Mutating a nanobody against a Maribacter STAS/SEC14 domain protein

The target was a STAS/SEC14 domain-containing protein from Maribacter sp., possibly a single domain of it. Its site was mostly helical, with hydrophobic A62, F66, I98, I102 and L106 among polar R59, E63, N67, T69, Q70, T101 and N105. All structures and binding outcomes here came from computation, not experiment.

Target sequence: MSIAIKHKVFKDFLRVEFKGKRTPGEELEEGIAAWKQVADMARNTNLNRIMVVSRVKGRLPAESAFNITQSLDIIGWQVDFIIAGVVPDKIAFTNLSIFETIMQNLGYEGKIFEQEGDAKKWLLSI

Starting nanobody: QVQLQESGGGLVQAGGSLRLSCAASGSVDSIVVAGWYRQAPGKQREFVAISFGGITDYAGSVKGRFTISRDNAKNTVYLQMNSLEPEDTAVYYCNVLANRRFYWGQGTQVTVSA

The predicted pose of the binder on its target:
């Protein structure tokens, strides 16, 4: 997996950071694997408030994003999870906004932000 | 509930055109994401096209030849397929996100003869 995952457990939320570069042609498989690890971490720490900071390079194809959200059962994403996505890069932010729209339309609580401070404020207020 | 009905498949000669339709019926609130996939015999289902919020994207093998579109008033998704090649032969499936759920059609056969 070309995406490196780091985490830190806080009292009220799990902070996860993605780094690295997407492998062309493997974006779907890498995405499912990365998000499965996040779901596992949230369960293992008994935290349902999750911040994910994405510093991954490379565009995520829209079909990969759509297919990832169709794999939530394999990922193990729970309905009580609340996710704040932090995407500091503006181009990547626009590219990944499809996740927010799909997840909200599926009935999950989630939102993406450009700045970590805004994400933390939202995540802890909800 | 939502039901998807594909139509417009058939037999066509290479270089020809077909237009696939996928009509969503039942209690449809709105189609948030629409996509087309295809599966040739003995192969895995593969992505063809996606439409979301005015954004479209295509598999590299069909880009420039296929066009996804939709008519929101009719809750219908289309795939215009031009310059068809024998390698486009497959069952084509419609996939949508609507009513907070994913729905799949049963598929329509497209056969392209040399």
């Amino acid at each position: 997996m070309s995406i490196a995952i780091k985490h830190k457990v806080f009292k009220d939320f799990l902070r996860v950071e993605f780094k690295g570069k997407r492998t062309p042609g493997e974006e779907l498989e890498e995405g499912i694997a990365a998000w499965k690890q996040v779901a596992d971490m949230a369960r293992n720490t008994n935290l349902n408030r999750i911040m994910v900071v994405s510093r991954v390079k490379g565009r995520l194809p829209a079909e990969s994003a759509f297919n990832i959200t169709q794999s939530l059962d394999i990922i193990g994403w729970q309905v009580d999870f609340i996710i704040a996505g932090v995407v500091p890069d503006k181009i990547a932010f626009t590219n990944l906004s499809i996740f927010e729209t799909i997840m909200q339309n599926l009935g999950y609580e989630g939102k993406i932000f450009e700045q970590e401070g805004d994400a933390k404020k939202w995540l802890l207020s909800i | 509930q939502v039901q998807l009905q594909e139509s417009g498949g058939g037999l066509v000669q290479a270089g020809g055109s077909l237009r696939l339709s996928c009509a969503a019926s039942g209690s449809v609130d709105s189609i948030v994401v629409a996509g087309w996939y295809r599966q040739a015999p003995g192969k895995q289902r593969e992505f063809v096209a996606i439409s979301f919020g005015g954004i479209t994207d295509y598999a590299g093998s069909v880009k420039g030849r296929f066009t996804i579109s939709r008519d929101n008033a009719k809750n219908t998704v289309y795939l215009q397929m031009n310059s068809l090649e024998p390698e486009d032969t497959a069952v084509y499936y419609c996939n949508v996100l609507a009513n907070r759920r994913f729905y799949w059609g049963q598929g329509t056969q497209v056969t392209v003869s040399a």

Residues were numbered sequentially along each chain, not by an antibody scheme. The starting nanobody engaged the site through all three CDR loops, plus framework residues Y37 and F47. Each mutant was built on and compared with the working design, the best nanobody up to that point.

The first mutation was F52->N in CDR2, where the phenylalanine lay against target I98 and T101. Computationally, the mutant bound comparably to the working design and was set aside. Asparagine kept only I98, but nanobody I50 also reached I98, Y37 met target F66, and D57 hydrogen-bonded to the target A62 backbone, perhaps compensating.

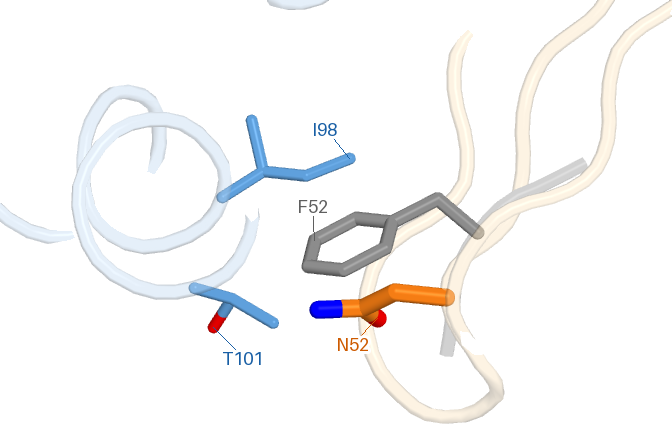
F52->N near target I98 and T101, with the old side chain gray, the new one orange and target residues blue. These views use one predicted model apiece and draw its polar contacts as dashes; the discussion ignores those that don't recur across predictions.

D57->S + L97->I altered a CDR2 aspartate salt-bridged to target R59 and a CDR3 leucine resting on target I102 and L106. With both in place, predicted binding fell sharply, and no reliable pose emerged. Losing the charge pair or moving the leucine's branch point could each have been responsible.

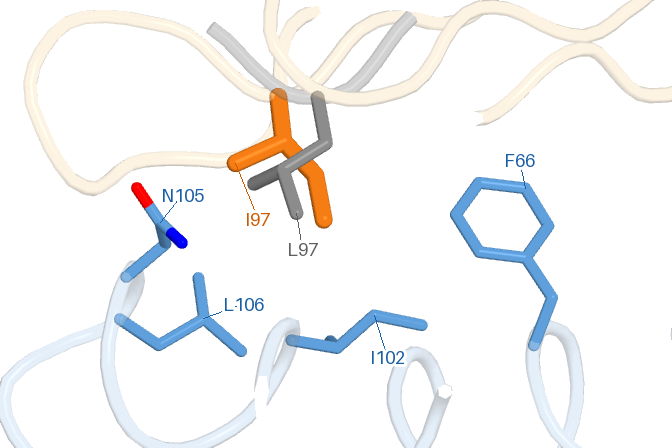
L97->I near target F66, I102, N105 and L106.

L97->F + F102->W enlarged that leucine and the CDR3 phenylalanine covering target F66, T69, Q70 and L106. The predictions flagged a possible affinity loss. The complex could not be modelled with confidence, perhaps because one or both rings crowded the interface.

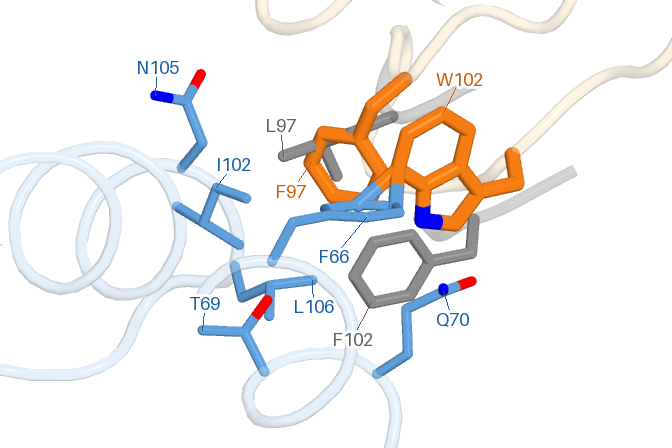
L97->F + F102->W near target F66, Q70, I102 and L106.

N95->H replaced a CDR3 asparagine that touched target F66 and hydrogen-bonded to Q70. It yielded a binder predicted to be equivalent to the working design, which stayed unchanged. Histidine, also able to donate and accept hydrogen bonds, preserved both contacts.

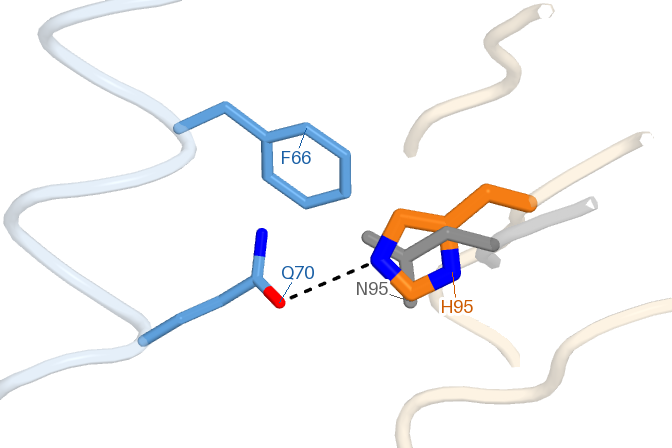
N95->H near target F66 and Q70.

The nanobody was next changed by S30->R + F52->Y. The CDR1 serine had no stable target contact, while the phenylalanine met target I98 and T101. Predicted binding was enhanced, and this became the working design. Arginine grazed target N105, and tyrosine exchanged T101 for A62 while retaining I98. The longer reach of either might have helped, but neither was tried alone.

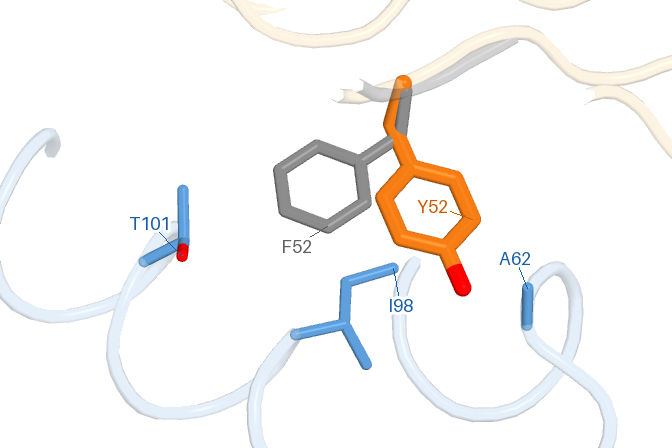
F52->Y near target A62, I98 and T101.

L97->Y changed only the leucine on target I102 and L106. The variant was predicted to bind far less avidly than the working design. It found no dependable pose, suggesting that a bulky ring with a polar tip fitted this hydrophobic patch poorly.

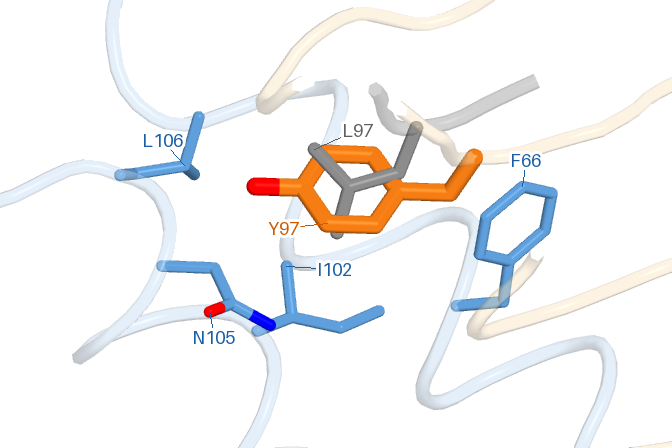
L97->Y near target F66, I102, N105 and L106.

N95->D + F102->Y put a charge on the residue bonded to target Q70 and a hydroxyl on the ring spanning target F66, T69, Q70 and L106. Computationally, this mutant bound unfavorably compared with the working design. Both positions kept their contacts, tyrosine added a hydrogen bond to target T69, and nanobody Y37 reached F66. The contacts did not explain the loss, though stripping water from either new group might have been costly.

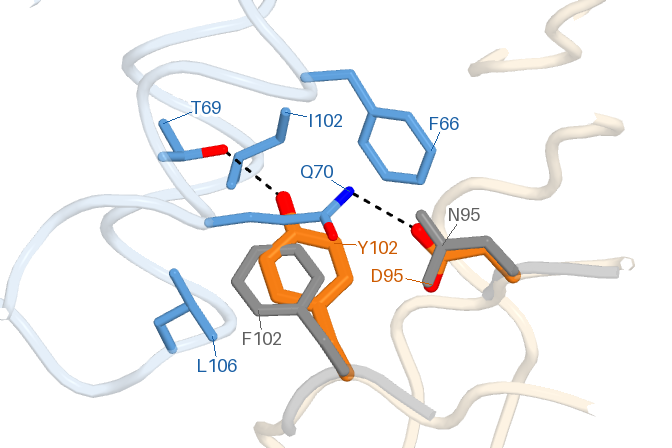
N95->D + F102->Y near target F66, T69, Q70 and L106.

R100->I + R101->Y replaced neighboring CDR3 arginines, the first lying on target N105 and L106, the second brushing L106. Predicted binding stayed level, and the pair was not kept. Isoleucine only skimmed N105 and L106, and tyrosine had no lasting contact. Nanobody L97 traded target L106 for F66, and the nanobody N99 backbone hydrogen-bonded to target N105. Neither arginine appeared essential.

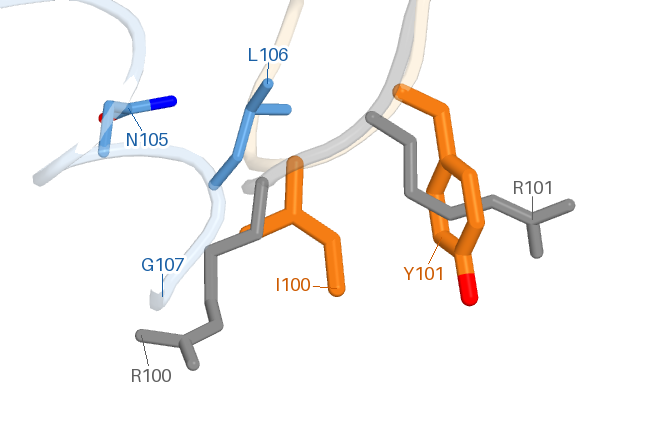
R100->I + R101->Y near target N105, L106 and G107.

R30->E + F102->L reversed the charge beside target N105 and removed the ring over target F66, T69, Q70 and L106. A large possible affinity loss was flagged. Glutamate made no steady contact, and leucine retained only F66. Nanobody Y37 also lost its hydrogen bond to target N67, and N95 its contact with F66. The reduced coverage at position 102 was a plausible cause, though the charge reversal could have contributed.

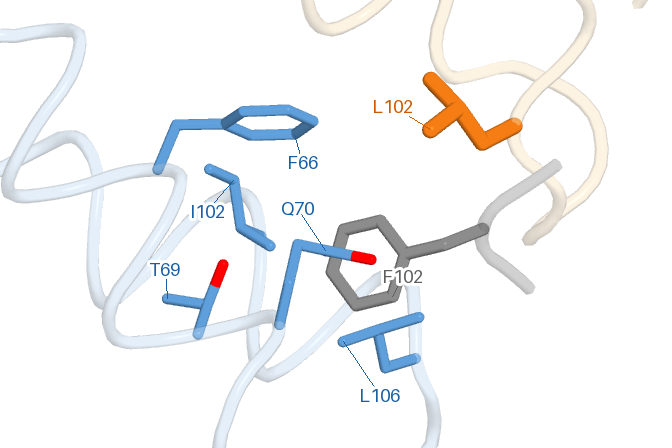
F102->L near target F66, T69, Q70 and L106.

R100->K, at the arginine against target N105 and L106, yielded a binder modelled as equivalent to the working design and was not adopted. Lysine touched only L106, so the N105 contact seemed dispensable here.

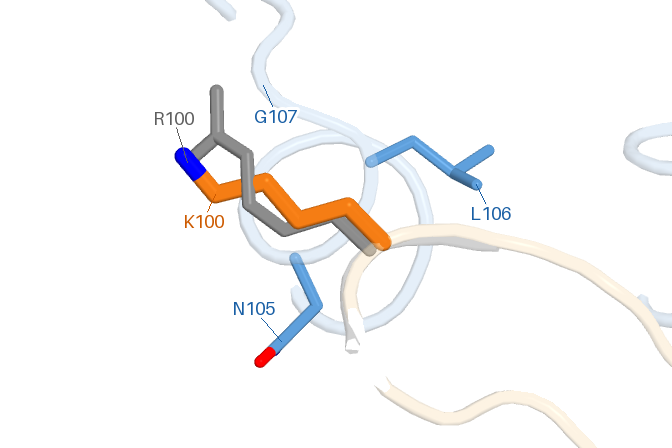
R100->K near target N105, L106 and G107.

I55->G removed a CDR2 side chain that had no persistent target contact. What followed for predicted binding was enhancement, and the mutation joined the working design. Glycine made no steady contact either, and nanobody R100 lost target N105, so contacts could not account for the gain. Glycine's backbone freedom may have eased the CDR2 turn.

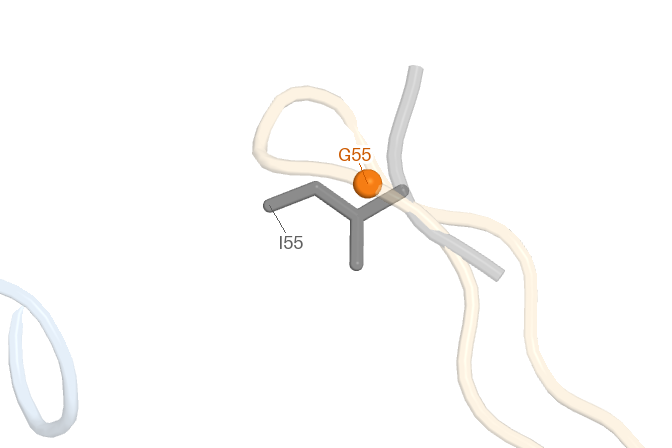
I55->G, with no target residue close enough to be drawn.

N95->I + R101->V put hydrophobic residues in place of the asparagine meeting target F66 and Q70 and the arginine brushing target L106. The variant was expected to bind much less avidly. Valine still brushed L106, while isoleucine kept F66 but could not hydrogen-bond to Q70. Nanobody Y37 picked up a bond to Q70, and nanobody F102 lost target T69. Since R101 had been replaced earlier without evident cost, position 95 was the likelier cause.

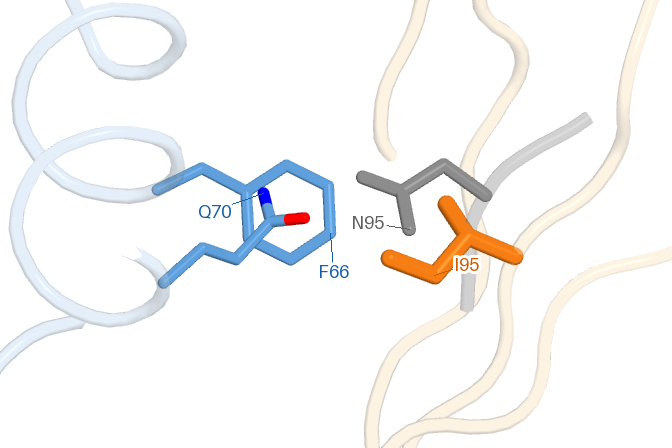
N95->I near target F66 and Q70.

V33->Y enlarged a CDR1 valine seated against target F66 and I102. Computationally, the mutant bound far less favorably than the working design and had no trustworthy pose. The space between these hydrophobic side chains was probably too small for tyrosine.

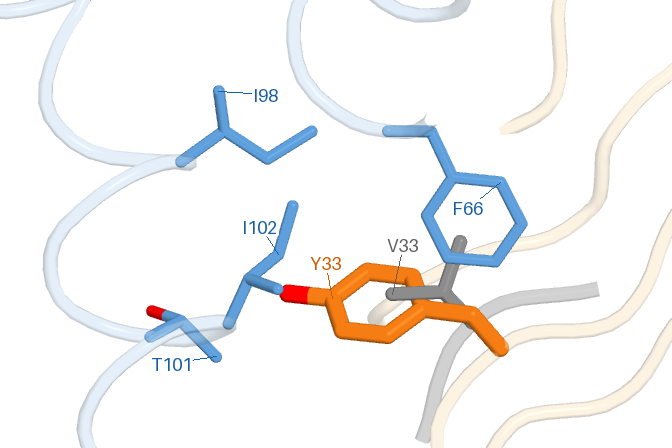
V33->Y near target F66, I98, T101 and I102.

F102->H swapped the ring covering target F66, T69, Q70 and L106 for a smaller, polar one. With it in place, predicted binding fell steeply. Histidine kept the first three and hydrogen-bonded to the T69 backbone, but missed L106. The new bond apparently could not replace phenylalanine's broad hydrophobic face.

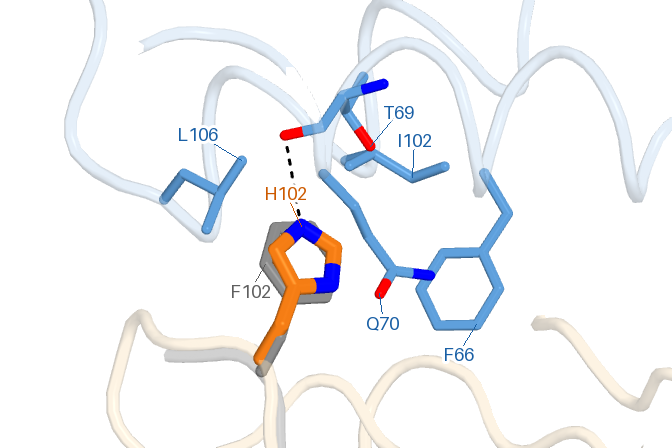
F102->H near target F66, T69, Q70 and L106.

L97->Y + F102->L moved the aromatic ring between two CDR3 positions that shared target L106. The predictions flagged a severe possible affinity loss, with no convincing pose. L97->Y had done the same alone, and shrinking its neighbor evidently offered no rescue.

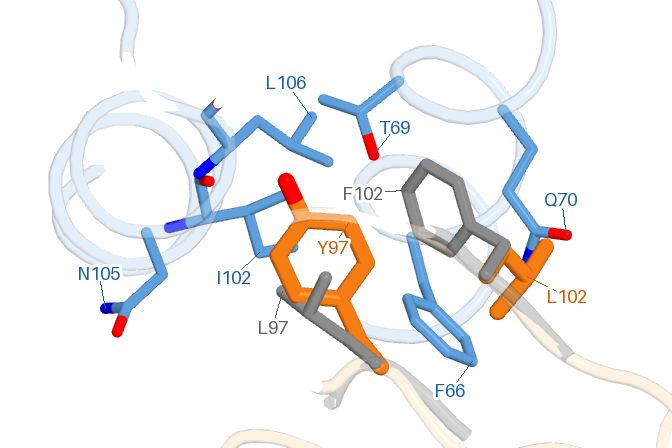
L97->Y + F102->L, laid onto the earlier design's pose, near target F66, Q70, I102 and L106.

I50->T, at a CDR2 isoleucine contacting target A62 and F66, yielded a much looser binder in the predictions. No well-defined pose remained. A hydroxyl may have been unwelcome against these nonpolar side chains.

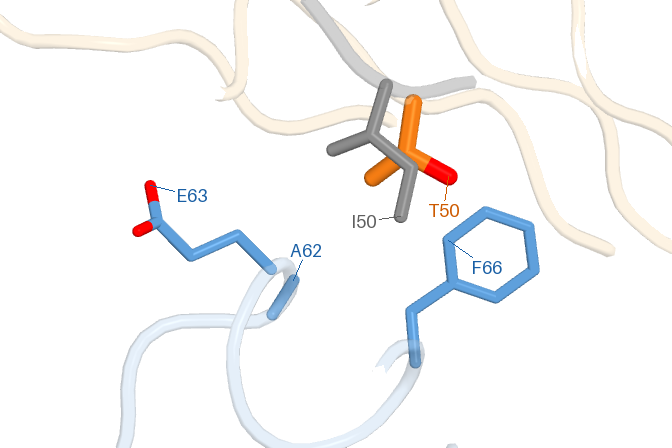
I50->T near target A62, E63 and F66.

The nanobody was then changed by V96->K, at a CDR3 valine that only grazed target F66. Predicted binding was impaired. Lysine grazed F66 too, but nanobody R30 lost a hydrogen bond it had been making to target N105, hinting at an indirect effect on the loops.

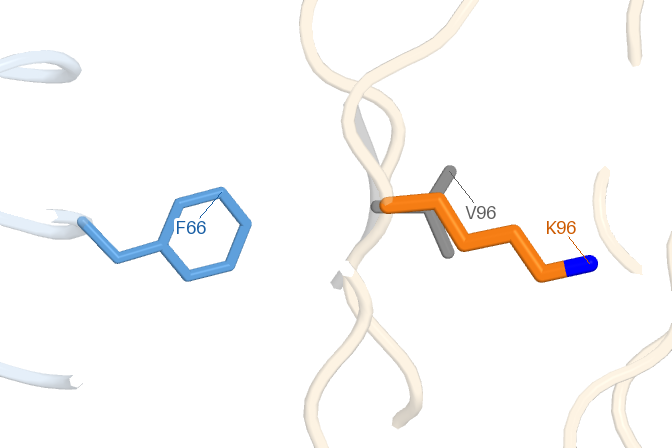
V96->K near target F66.

I50->P placed a rigid ring where isoleucine met target A62 and F66. The variant was predicted to bind more avidly and became the working design. Proline kept only A62, and nanobody N95 and R100 lost target F66 and L106, respectively. However, nanobody F47 gained target A62 and F66, V33 gained target I98, and D57 no longer sat near the like charge of target E63. Compact like threonine but nonpolar, proline may have let its neighbors settle closer.

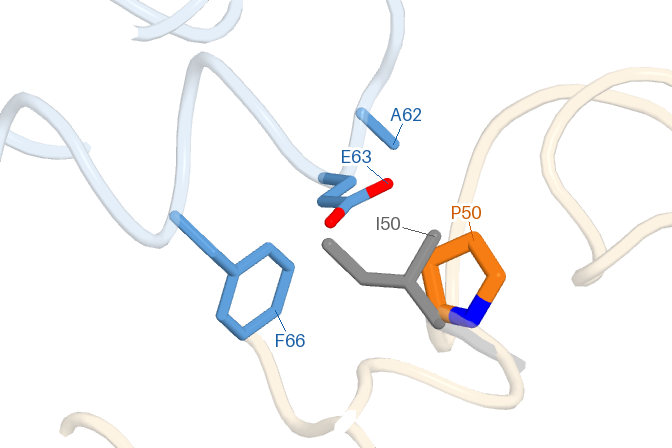
I50->P near target A62, E63 and F66.

That mutant was the best overall, carrying S30->R + I50->P + F52->Y + I55->G. Its interface was modelled with confidence, and its predicted binding far exceeded that of the starting nanobody.

Final nanobody: QVQLQESGGGLVQAGGSLRLSCAASGSVDRIVVAGWYRQAPGKQREFVAPSYGGGTDYAGSVKGRFTISRDNAKNTVYLQMNSLEPEDTAVYYCNVLANRRFYWGQGTQVTVSA

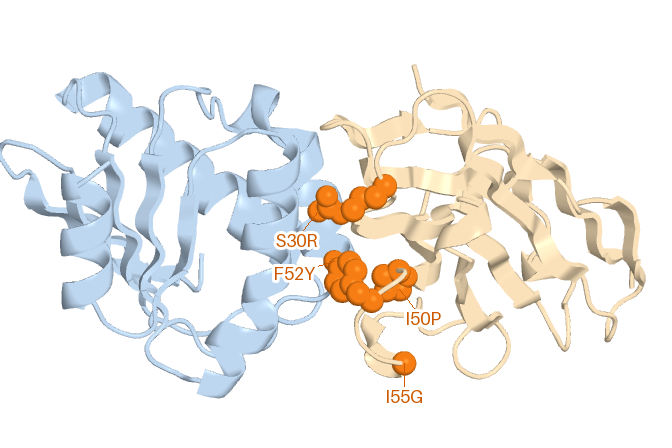
The whole final complex, with the target pale blue, the nanobody pale orange and side chains differing from the start as orange spheres.

Against this target, the predictions favored close hydrophobic cover of F66, I98, I102 and L106, supplied by a small valine at nanobody position 33, leucine at 97 and phenylalanine at 102. Target A62 was best covered by nanobody F47, P50 and Y52, with glycine at 55 in the nearby turn.

Around that core, the predictions favored a neutral hydrogen-bonding residue at nanobody position 95 for target Q70. The best design also paired nanobody R30 with target N105, Y37 with N67 and D57 with R59, though none of these was tested alone. Nanobody positions 100 and 101 appeared tolerant. The changes to avoid, by prediction, were tyrosine at 33 or 97, threonine at 50, lysine at 96 and histidine at 102, where every other replacement also came in a mutant that fared worse.